# Design review: a minibinder against a Streptomyces carboxymuconolactone decarboxylase-like domain-containing protein

Target sequence: MNHPADRLARGRAMMHLISPRLGGDMTDGLHEVAPDFEELLLGFAFADVWARDVLPLRERALVRLGALTALGAPATATRANIDSALRAGLSREEVSEAILQTLPYAGFPHAIASLEILRDSTTPPSCRDA

Starting binder, 70 residues: SYEEEEATLKYLLPMHRRNLRRKRRQMAAVRAKGSESAESERQLENDAIEIRLAKEAIADVEEELRELQQ

Co-folded model of the target and the binder:
Amino acid sequence: MNHPADRLARGRAMMHLISPRLGGDMTDGLHEVAPDFEELLLGFAFADVWARDVLPLRERALVRLGALTALGAPATATRANIDSALRAGLSREEVSEAILQTLPYAGFPHAIASLEILRDSTTPPSCRDA
Amino acid sequence: SYEEEEATLKYLLPMHRRNLRRKRRQMAAVRAKGSESAESERQLENDAIEIRLAKEAIADVEEELRELQQ
């Protein structure tokens, strides 16, 4: 049984593992308007959900990318997910294909936004295990 | 502040090191079975990815700590 402080620590480590550019800045100042926001983000989203490993890391990244694209998520979130997917060993072609696969459901504007972020990404895909 | 950043980094480092050790044990266990099934190969591939990411996270934390301490 994990202590609540351990849950937040696990979430912070998971976020750093998959999206190191987010660092600790993602929650900066938000506690002023949403006091429990850090616990919800780090604890629930990362420690409780993202850390679930029935799907391998690359498949989890594809699910998130598709969802973020379909929602028209803010560029910061979409960029972090694209970078994470590339670091997990997905090729730029595979990331592009995941975005294209959302077209029937998300439409062109959201897909264009994600494709522009991929185009502008400087994160190289990992070559060691891809 | 530098003090809060340093505390966070010192907190993350053992977490990533524990994760790395766990994944190495998982990979070793799969290899010890000797199976060449598609499922085993997928598991080994995922374990290798997670080990690489954990090593990168450790290196990142170590570099940031070094920079703060200069």
């Amino acid at each position: 049984m994990n202590h609540p402080a351990d849950r937040l620590a696990r979430g912070r480590a998971m976020m750093h593992l998959i999206s190191p550019r987010l660092g600790g800045d993602m929650t900066d100042g938000l506690h002023e308007v949403a006091p429990d926001f850090e616990e919800l983000l780090l604890g629930f989203a990362f420690a409780d959900v993202w850390a679930r490993d029935v799907l391998p890391l690359r498949e989890r990244a594809l699910v998130r990318l598709g969802a973020l694209t379909a929602l028209g998520a803010p560029a910061t979130a979409t960029r972090a997910n694209i970078d994470s997917a590339l670091r997990a060993g997905l090729s730029r072609e595979e990331v592009s294909e995941a975005i294209l696969q959302t077209l029937p459901y998300a439409g062109f504007p959201h897909a264009i936004a994600s494709l522009e972020i991929l185009r502008d990404s400087t994160t190289p895909p990992s070559c060691r295990d891809a | 502040s530098y003090e809060e950043e340093e505390a966070t980094l010192k907190y993350l480092l053992p977490m990533h090191r524990r994760n790395l050790r766990r994944k190495r044990r998982q990979m070793a266990a799969v290899r010890a079975k000797g199976s060449e099934s598609a499922e085993s190969e997928r598991q080994l591939e995922n374990d290798a990815i997670e080990i690489r990411l954990a090593k990168e996270a450790i290196a990142d934390v170590e570099e940031e700590l070094r920079e703060l301490q200069q």

The site has two parts. Binder helix 1 lies against a target helix bearing Ala9, Arg10, Arg12, Ala13, His16 and Leu17. Binder helix 2 reaches the end of that patch and crosses a basic region formed by target Pro56, Leu57, Arg58, Arg60, Arg87 and Ala88.

All structures and effects on binding described here are computed predictions, not laboratory measurements. Each design is compared with the parent sequence, the best so far, and its changes carry forward only where stated.

## Around target Ala13 and His16

The first design is Leu12Ser + Glu50Phe + Arg52Asp. Binder Leu12 rests on target Arg12, Ala13 and His16, Glu50 forms a salt bridge with target Arg60, and Arg52 hydrogen-bonds to target Ser126 and the Arg87 backbone. The design scores below the parent sequence. Phe50 reaches target Leu17 and Leu57, but Ser12 and Asp52 hold no lasting contact, and binder Met15 and His16 lose some packing. These losses probably outweigh the new ring's contribution.

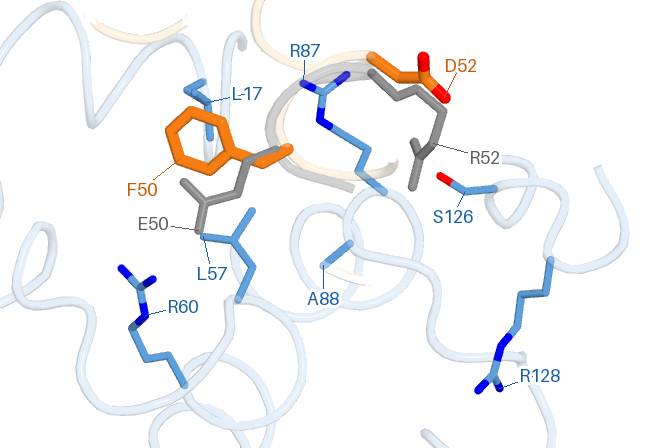
Arg52Asp + Glu50Phe, with old side chains gray, new ones orange and target residues, including Leu17, Leu57, Arg60 and Arg87, blue. In every panel, a dashed line is a polar contact in that particular model; a bond that most other predictions lack is treated as absent in the text.

Leu12His + Arg42Met + Glu45Asp replaces the same leucine, an arginine with no steady partner, and the glutamate paired with target Arg58. The predicted loss is large, and the binder cannot be placed reliably. A polar ring at 12 or a shorter acid at 45 could be responsible.

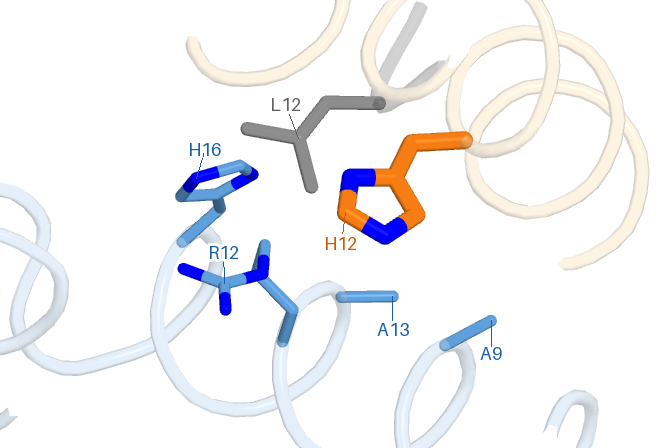
Leu12His beside target Ala9, Arg12, Ala13 and His16.

Leu12Phe alone enlarges the side chain lying on target Arg12, Ala13 and His16. It is expected to be a much weaker binder. There is no dependable model to inspect, though the rigid ring may fit poorly among its present neighbours.

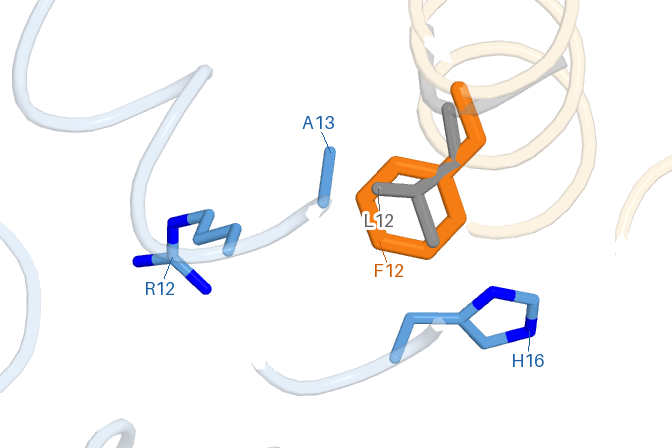
Leu12Phe with target Arg12, Ala13 and His16.

## Beside target Leu17

Asn19Asp puts a charge on a binder residue that only grazes target Leu17. Predicted affinity is essentially unchanged. The similarly sized aspartate remains just as marginal a contact.

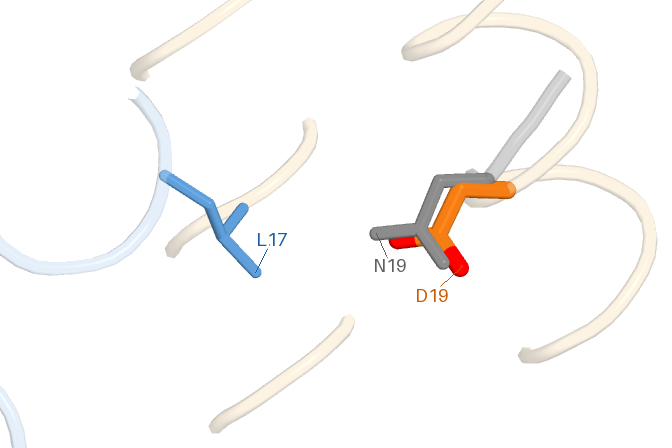
Asn19Asp near target Leu17.

Asn19Phe puts an aromatic ring at the same position. This design scores above the parent sequence and replaces it. Phe19 packs against target Leu17, although binder Glu50 loses its packing on target Leu57. The larger, nonpolar side chain likely covers leucine surface that asparagine and aspartate leave exposed.

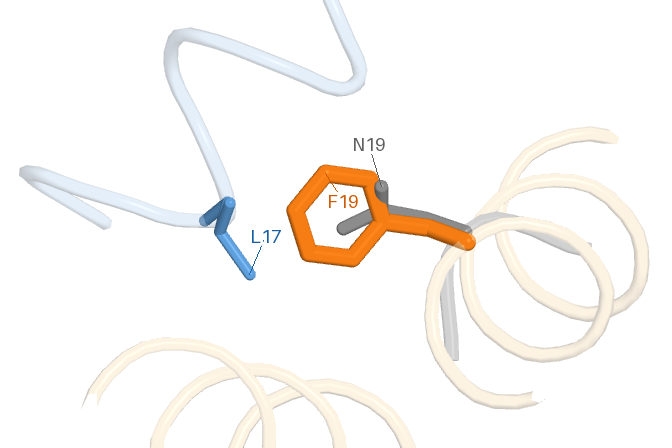
Asn19Phe near target Leu17.

## The Arg58 region and the neighbouring helix face

In Lys10Gln + Arg24Gln + Ile49Asp, only the isoleucine starts with steady contacts, on target Arg58 and Ala88. The design scores about level with the parent sequence. Asp49 forms salt bridges with target Arg58 and Arg128, and Glu50 engages target Leu57, while binder Asn46 and Arg52 lose hydrogen bonds. Gains and losses may cancel.

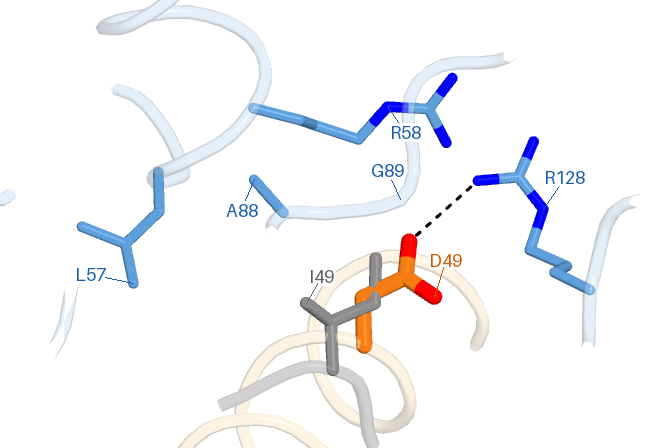
Ile49Asp among target Leu57, Arg58, Ala88 and Arg128.

Met15Phe replaces a flexible side chain touching target Ala9, Arg10 and Ala13. Predicted affinity is lower. The ring lies on target Asp6, Ala9 and Arg10 and leaves Ala13, which may be a poorer seat in this context.

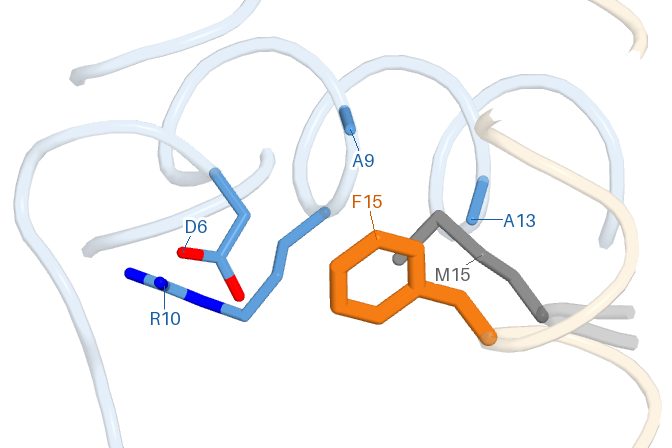
Met15Phe with target Asp6, Ala9, Arg10 and Ala13.

Next is Glu45Asp + Asn46Ala + Val61Thr. Binder Glu45 pairs with target Arg58, Asn46 touches target Pro56 and hydrogen-bonds to the Leu57 backbone, and Val61 brushes target His16. The combination is predicted to destabilize the complex. Asp45 switches to target Arg128, Ala46 keeps only Pro56, and Thr61 stays peripheral. Despite a new salt bridge from binder Arg22 to target Asp53, binder Leu12, His16 and Ile49 each lose packing, which may explain the result.

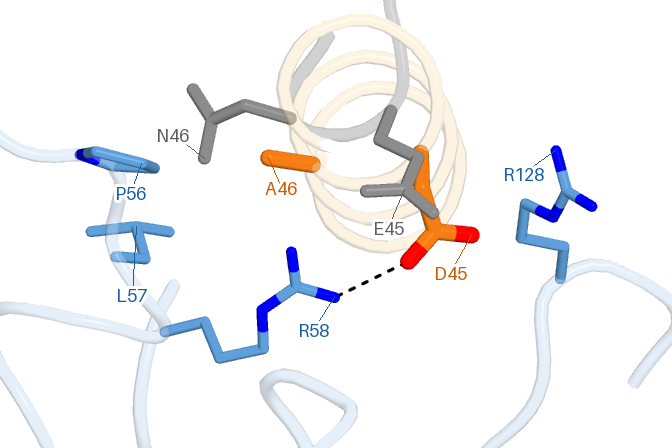
Glu45Asp + Asn46Ala with target Pro56, Leu57, Arg58 and Arg128.

Asn46Ala alone removes the amide that bonds to the target Leu57 backbone. There is no clear predicted gain or loss. Ala46 still touches target Pro56, and binder Glu50 takes over the backbone bond while giving up target Arg60. The preceding loss therefore probably involves Glu45Asp or Val61Thr.

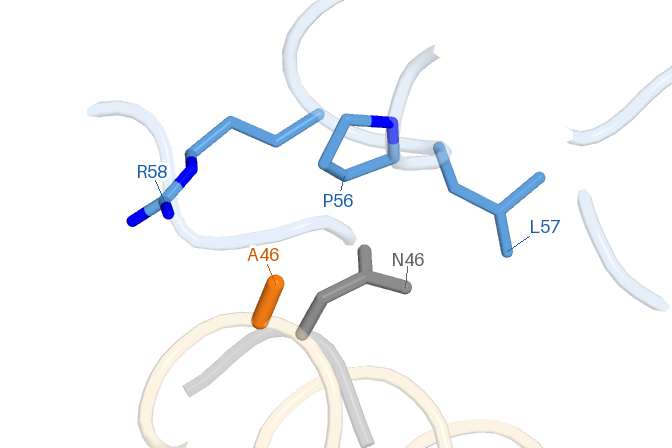
Asn46Ala beside target Pro56, Leu57 and Arg58.

Leu12Met + Asn46Tyr + Ala54Val alters the leucine over target Ala13, the asparagine on target Pro56, and an alanine just reaching target Leu17. It is expected to be a weaker binder. Met12 keeps the leucine's partners, Tyr46 moves onto target Arg58, and Val54 packs against Leu17. However, the binder shifts, and its Glu45 and Glu50 lose their salt bridges, perhaps because the added bulk displaces helix 2.

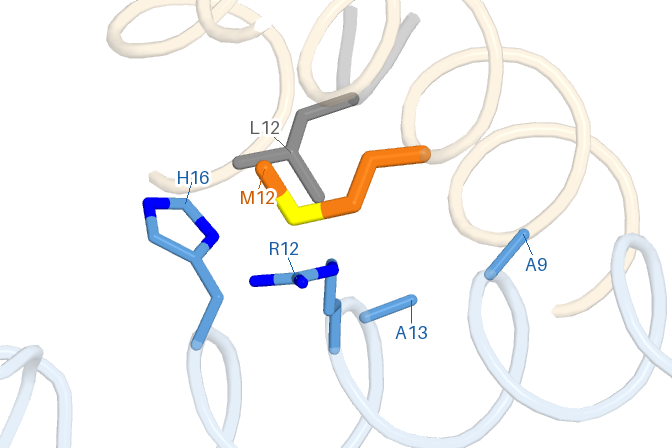
Leu12Met with target Ala9, Arg12, Ala13 and His16.

## Helix 2 at target His16 and Leu17

Asp60Pro replaces a binder residue hydrogen-bonded to target His16. The design scores far below the parent sequence and yields no trustworthy binding arrangement. Proline cannot make that bond and lacks the backbone NH a helix relies on, so it may also distort helix 2.

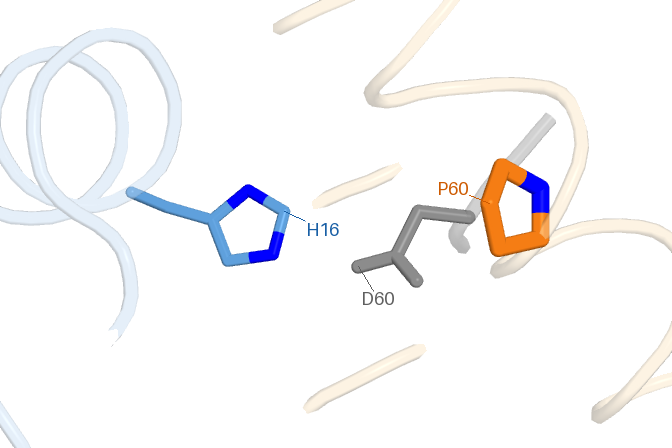
Asp60Pro near target His16.

Leu53Gln puts an amide where binder leucine packs against target Leu17 and Arg87. Predicted affinity is much lower, and the binder's placement becomes uncertain. Burying a polar group in this hydrophobic contact is a plausible cause.

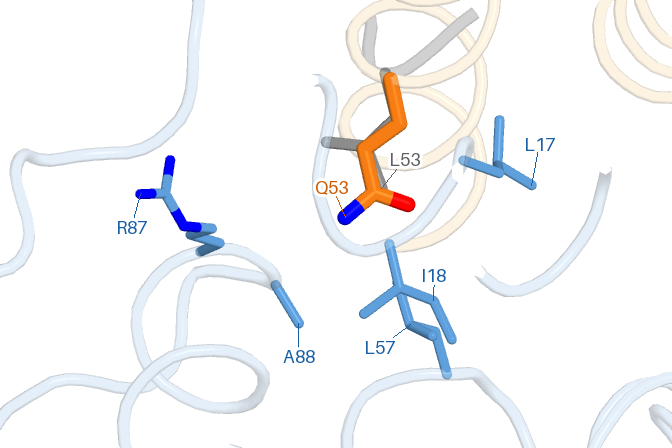
Leu53Gln among target Leu17, Ile18, Leu57 and Arg87.

## The face of helix 1

Met15Phe + His16Phe + Ile49Thr changes the methionine over target Ala9, Arg10 and Ala13, the histidine that hydrogen-bonds to the target's own His16, and the isoleucine on target Arg58 and Ala88. The result is a predicted loss. Phe16 preserves the histidine's packing but not its hydrogen bond, Phe15 touches only Ala13, and Thr49 only Ala88. Any of these reductions could contribute.

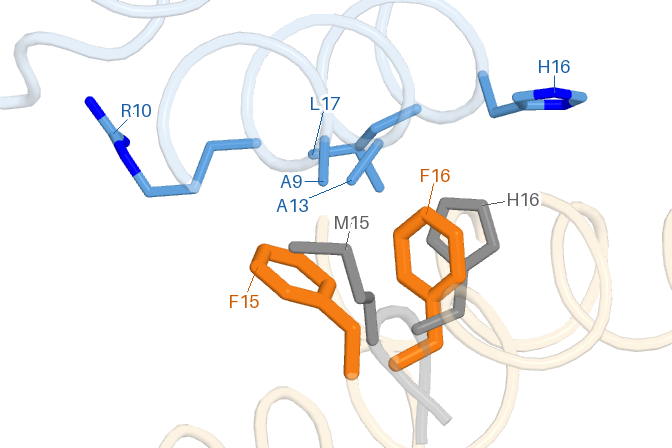
His16Phe + Met15Phe with target Ala13, His16 and Leu17.

Met15Trp + His16Thr + Asn46Leu revisits those helix 1 positions along with the asparagine at target Pro56 and Leu57. It is predicted to destabilize the complex severely. With no reliable structure, crowding by tryptophan and loss of the histidine's contacts are only possibilities.

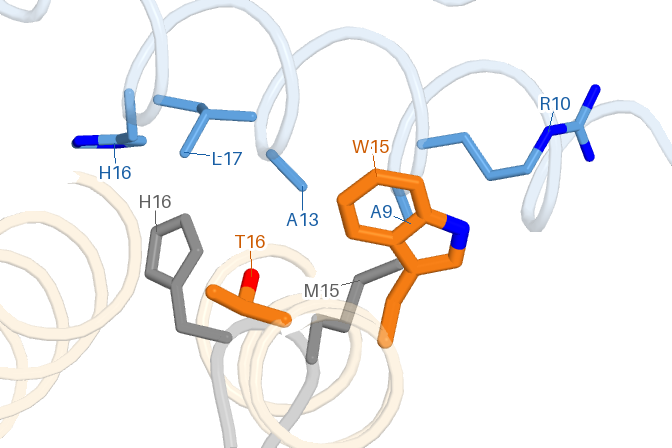
Met15Trp + His16Thr with target Ala9, Arg10, Ala13 and His16.

Leu12Phe + Met15Phe + Lys55Arg replaces the leucine and methionine that share target Ala13, plus a lysine without steady contact. Predicted affinity is higher, and this becomes the parent sequence. Phe12 covers target Arg12, Ala13 and His16, while Phe15 lies on target Arg10, Ala13 and Met14. Binder Tyr11 adds packing on target Arg10 and Ala13 and a hydrogen bond to Asp6, though binder His16, Asn46 and Leu53 each give up a contact. Each phenylalanine alone gives a predicted loss, so together they may settle helix 1 in a way neither can separately. Arg55 stays clear of the target, but its contribution is not isolated.

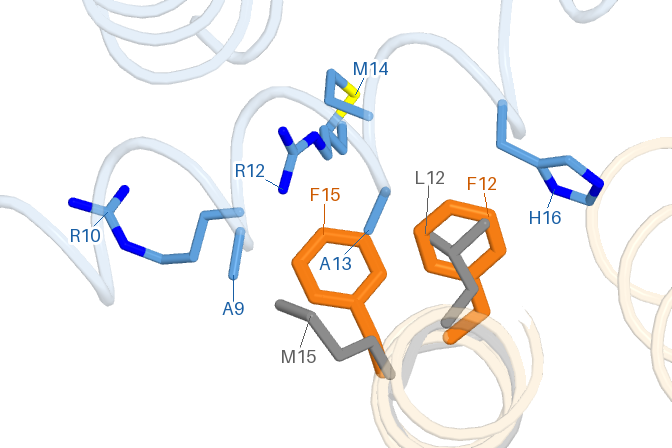
Leu12Phe + Met15Phe with target Arg10, Arg12, Ala13, Met14 and His16.

Tyr11Asp removes the binder ring now spanning target Asp6, Ala9, Arg10 and Ala13. It scores below the parent sequence. Asp11 makes no lasting contact, probably because it is too short, and target Asp6 may repel it.

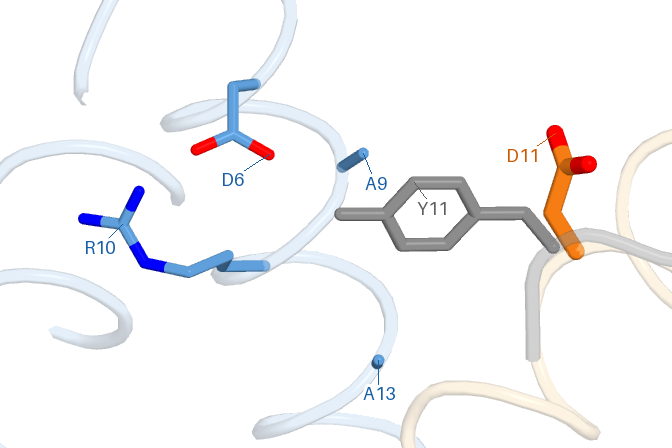
Tyr11Asp with target Asp6, Ala9, Arg10 and Ala13.

## Helix 2 at target Pro56 and Arg58

In Pro14Ala + Asn46Ala + Ile49Asp, the proline has no steady target partner, the asparagine now touches target Pro56 and bonds to Arg58, and the isoleucine lies on target Arg58, Ala88 and Arg128. The design is expected to be a stronger binder and is kept. Ala46 retains Pro56 and Asp49 forms a salt bridge with Arg58, while binder Glu45 loses its packing on Arg58 and Glu56 its bridge to target Arg87. The acid suits this basic patch, and alanine may make helix 1 more regular. Asn46Ala and Ile49Asp each appear in earlier neutral designs, so no single change can take the credit.

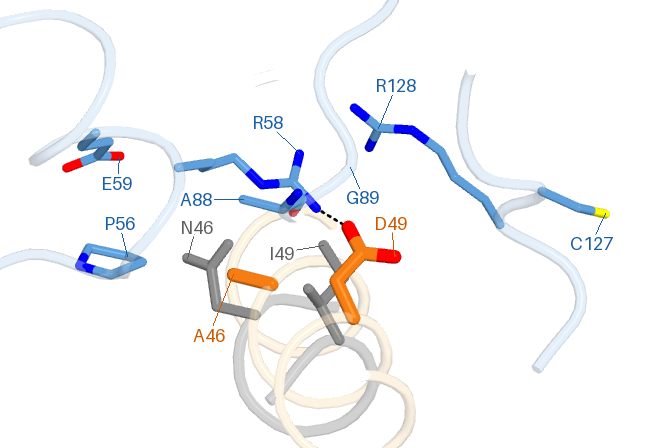
Ile49Asp + Asn46Ala with target Pro56, Arg58, Ala88 and Arg128.

## The whole interface

The best design, which scores far above the start and has a confidently modelled interface, is: SYEEEEATLKYFLAFHRRFLRRKRRQMAAVRAKGSESAESERQLEADADEIRLAREAIADVEEELRELQQ

It carries Leu12Phe + Pro14Ala + Met15Phe + Asn19Phe + Asn46Ala + Ile49Asp + Lys55Arg.

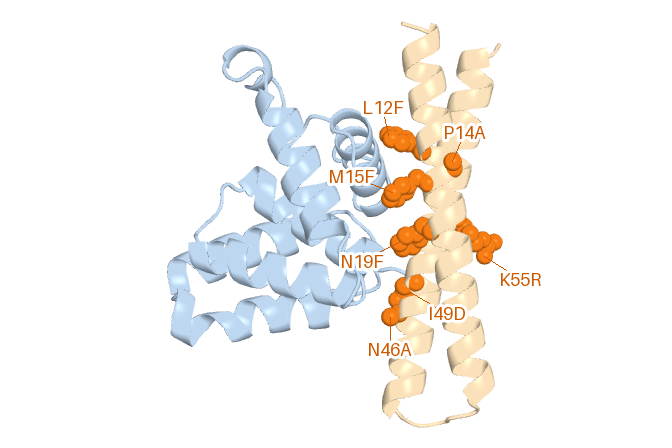
The final complex, with the target pale blue, the binder pale orange and side chains that differ from the start as orange spheres.

The predictions favor an aromatic face on binder helix 1: Tyr11 reaching target Asp6, Phe12 and Phe15 together around target Ala13, and Phe19 on target Leu17. Among them, binder His16 supplies a hydrogen bond to target His16. On helix 2 they favor hydrophobic Leu53 against target Leu17 and Arg87, with Glu50 and Arg52 retained to bond to the target backbone at Leu57 and Arg87. A small residue at binder position 46 and an acid at 49 are compatible with target Pro56 and Arg58.

They argue against aspartate at binder position 11, glutamine at 53, proline at 60, and introducing either Phe12 or Phe15 without the other. Polar residues at 12, replacements for binder His16, aspartate at 45 and bulky residues at 46 also accompany predicted losses, although that evidence comes only from combined changes.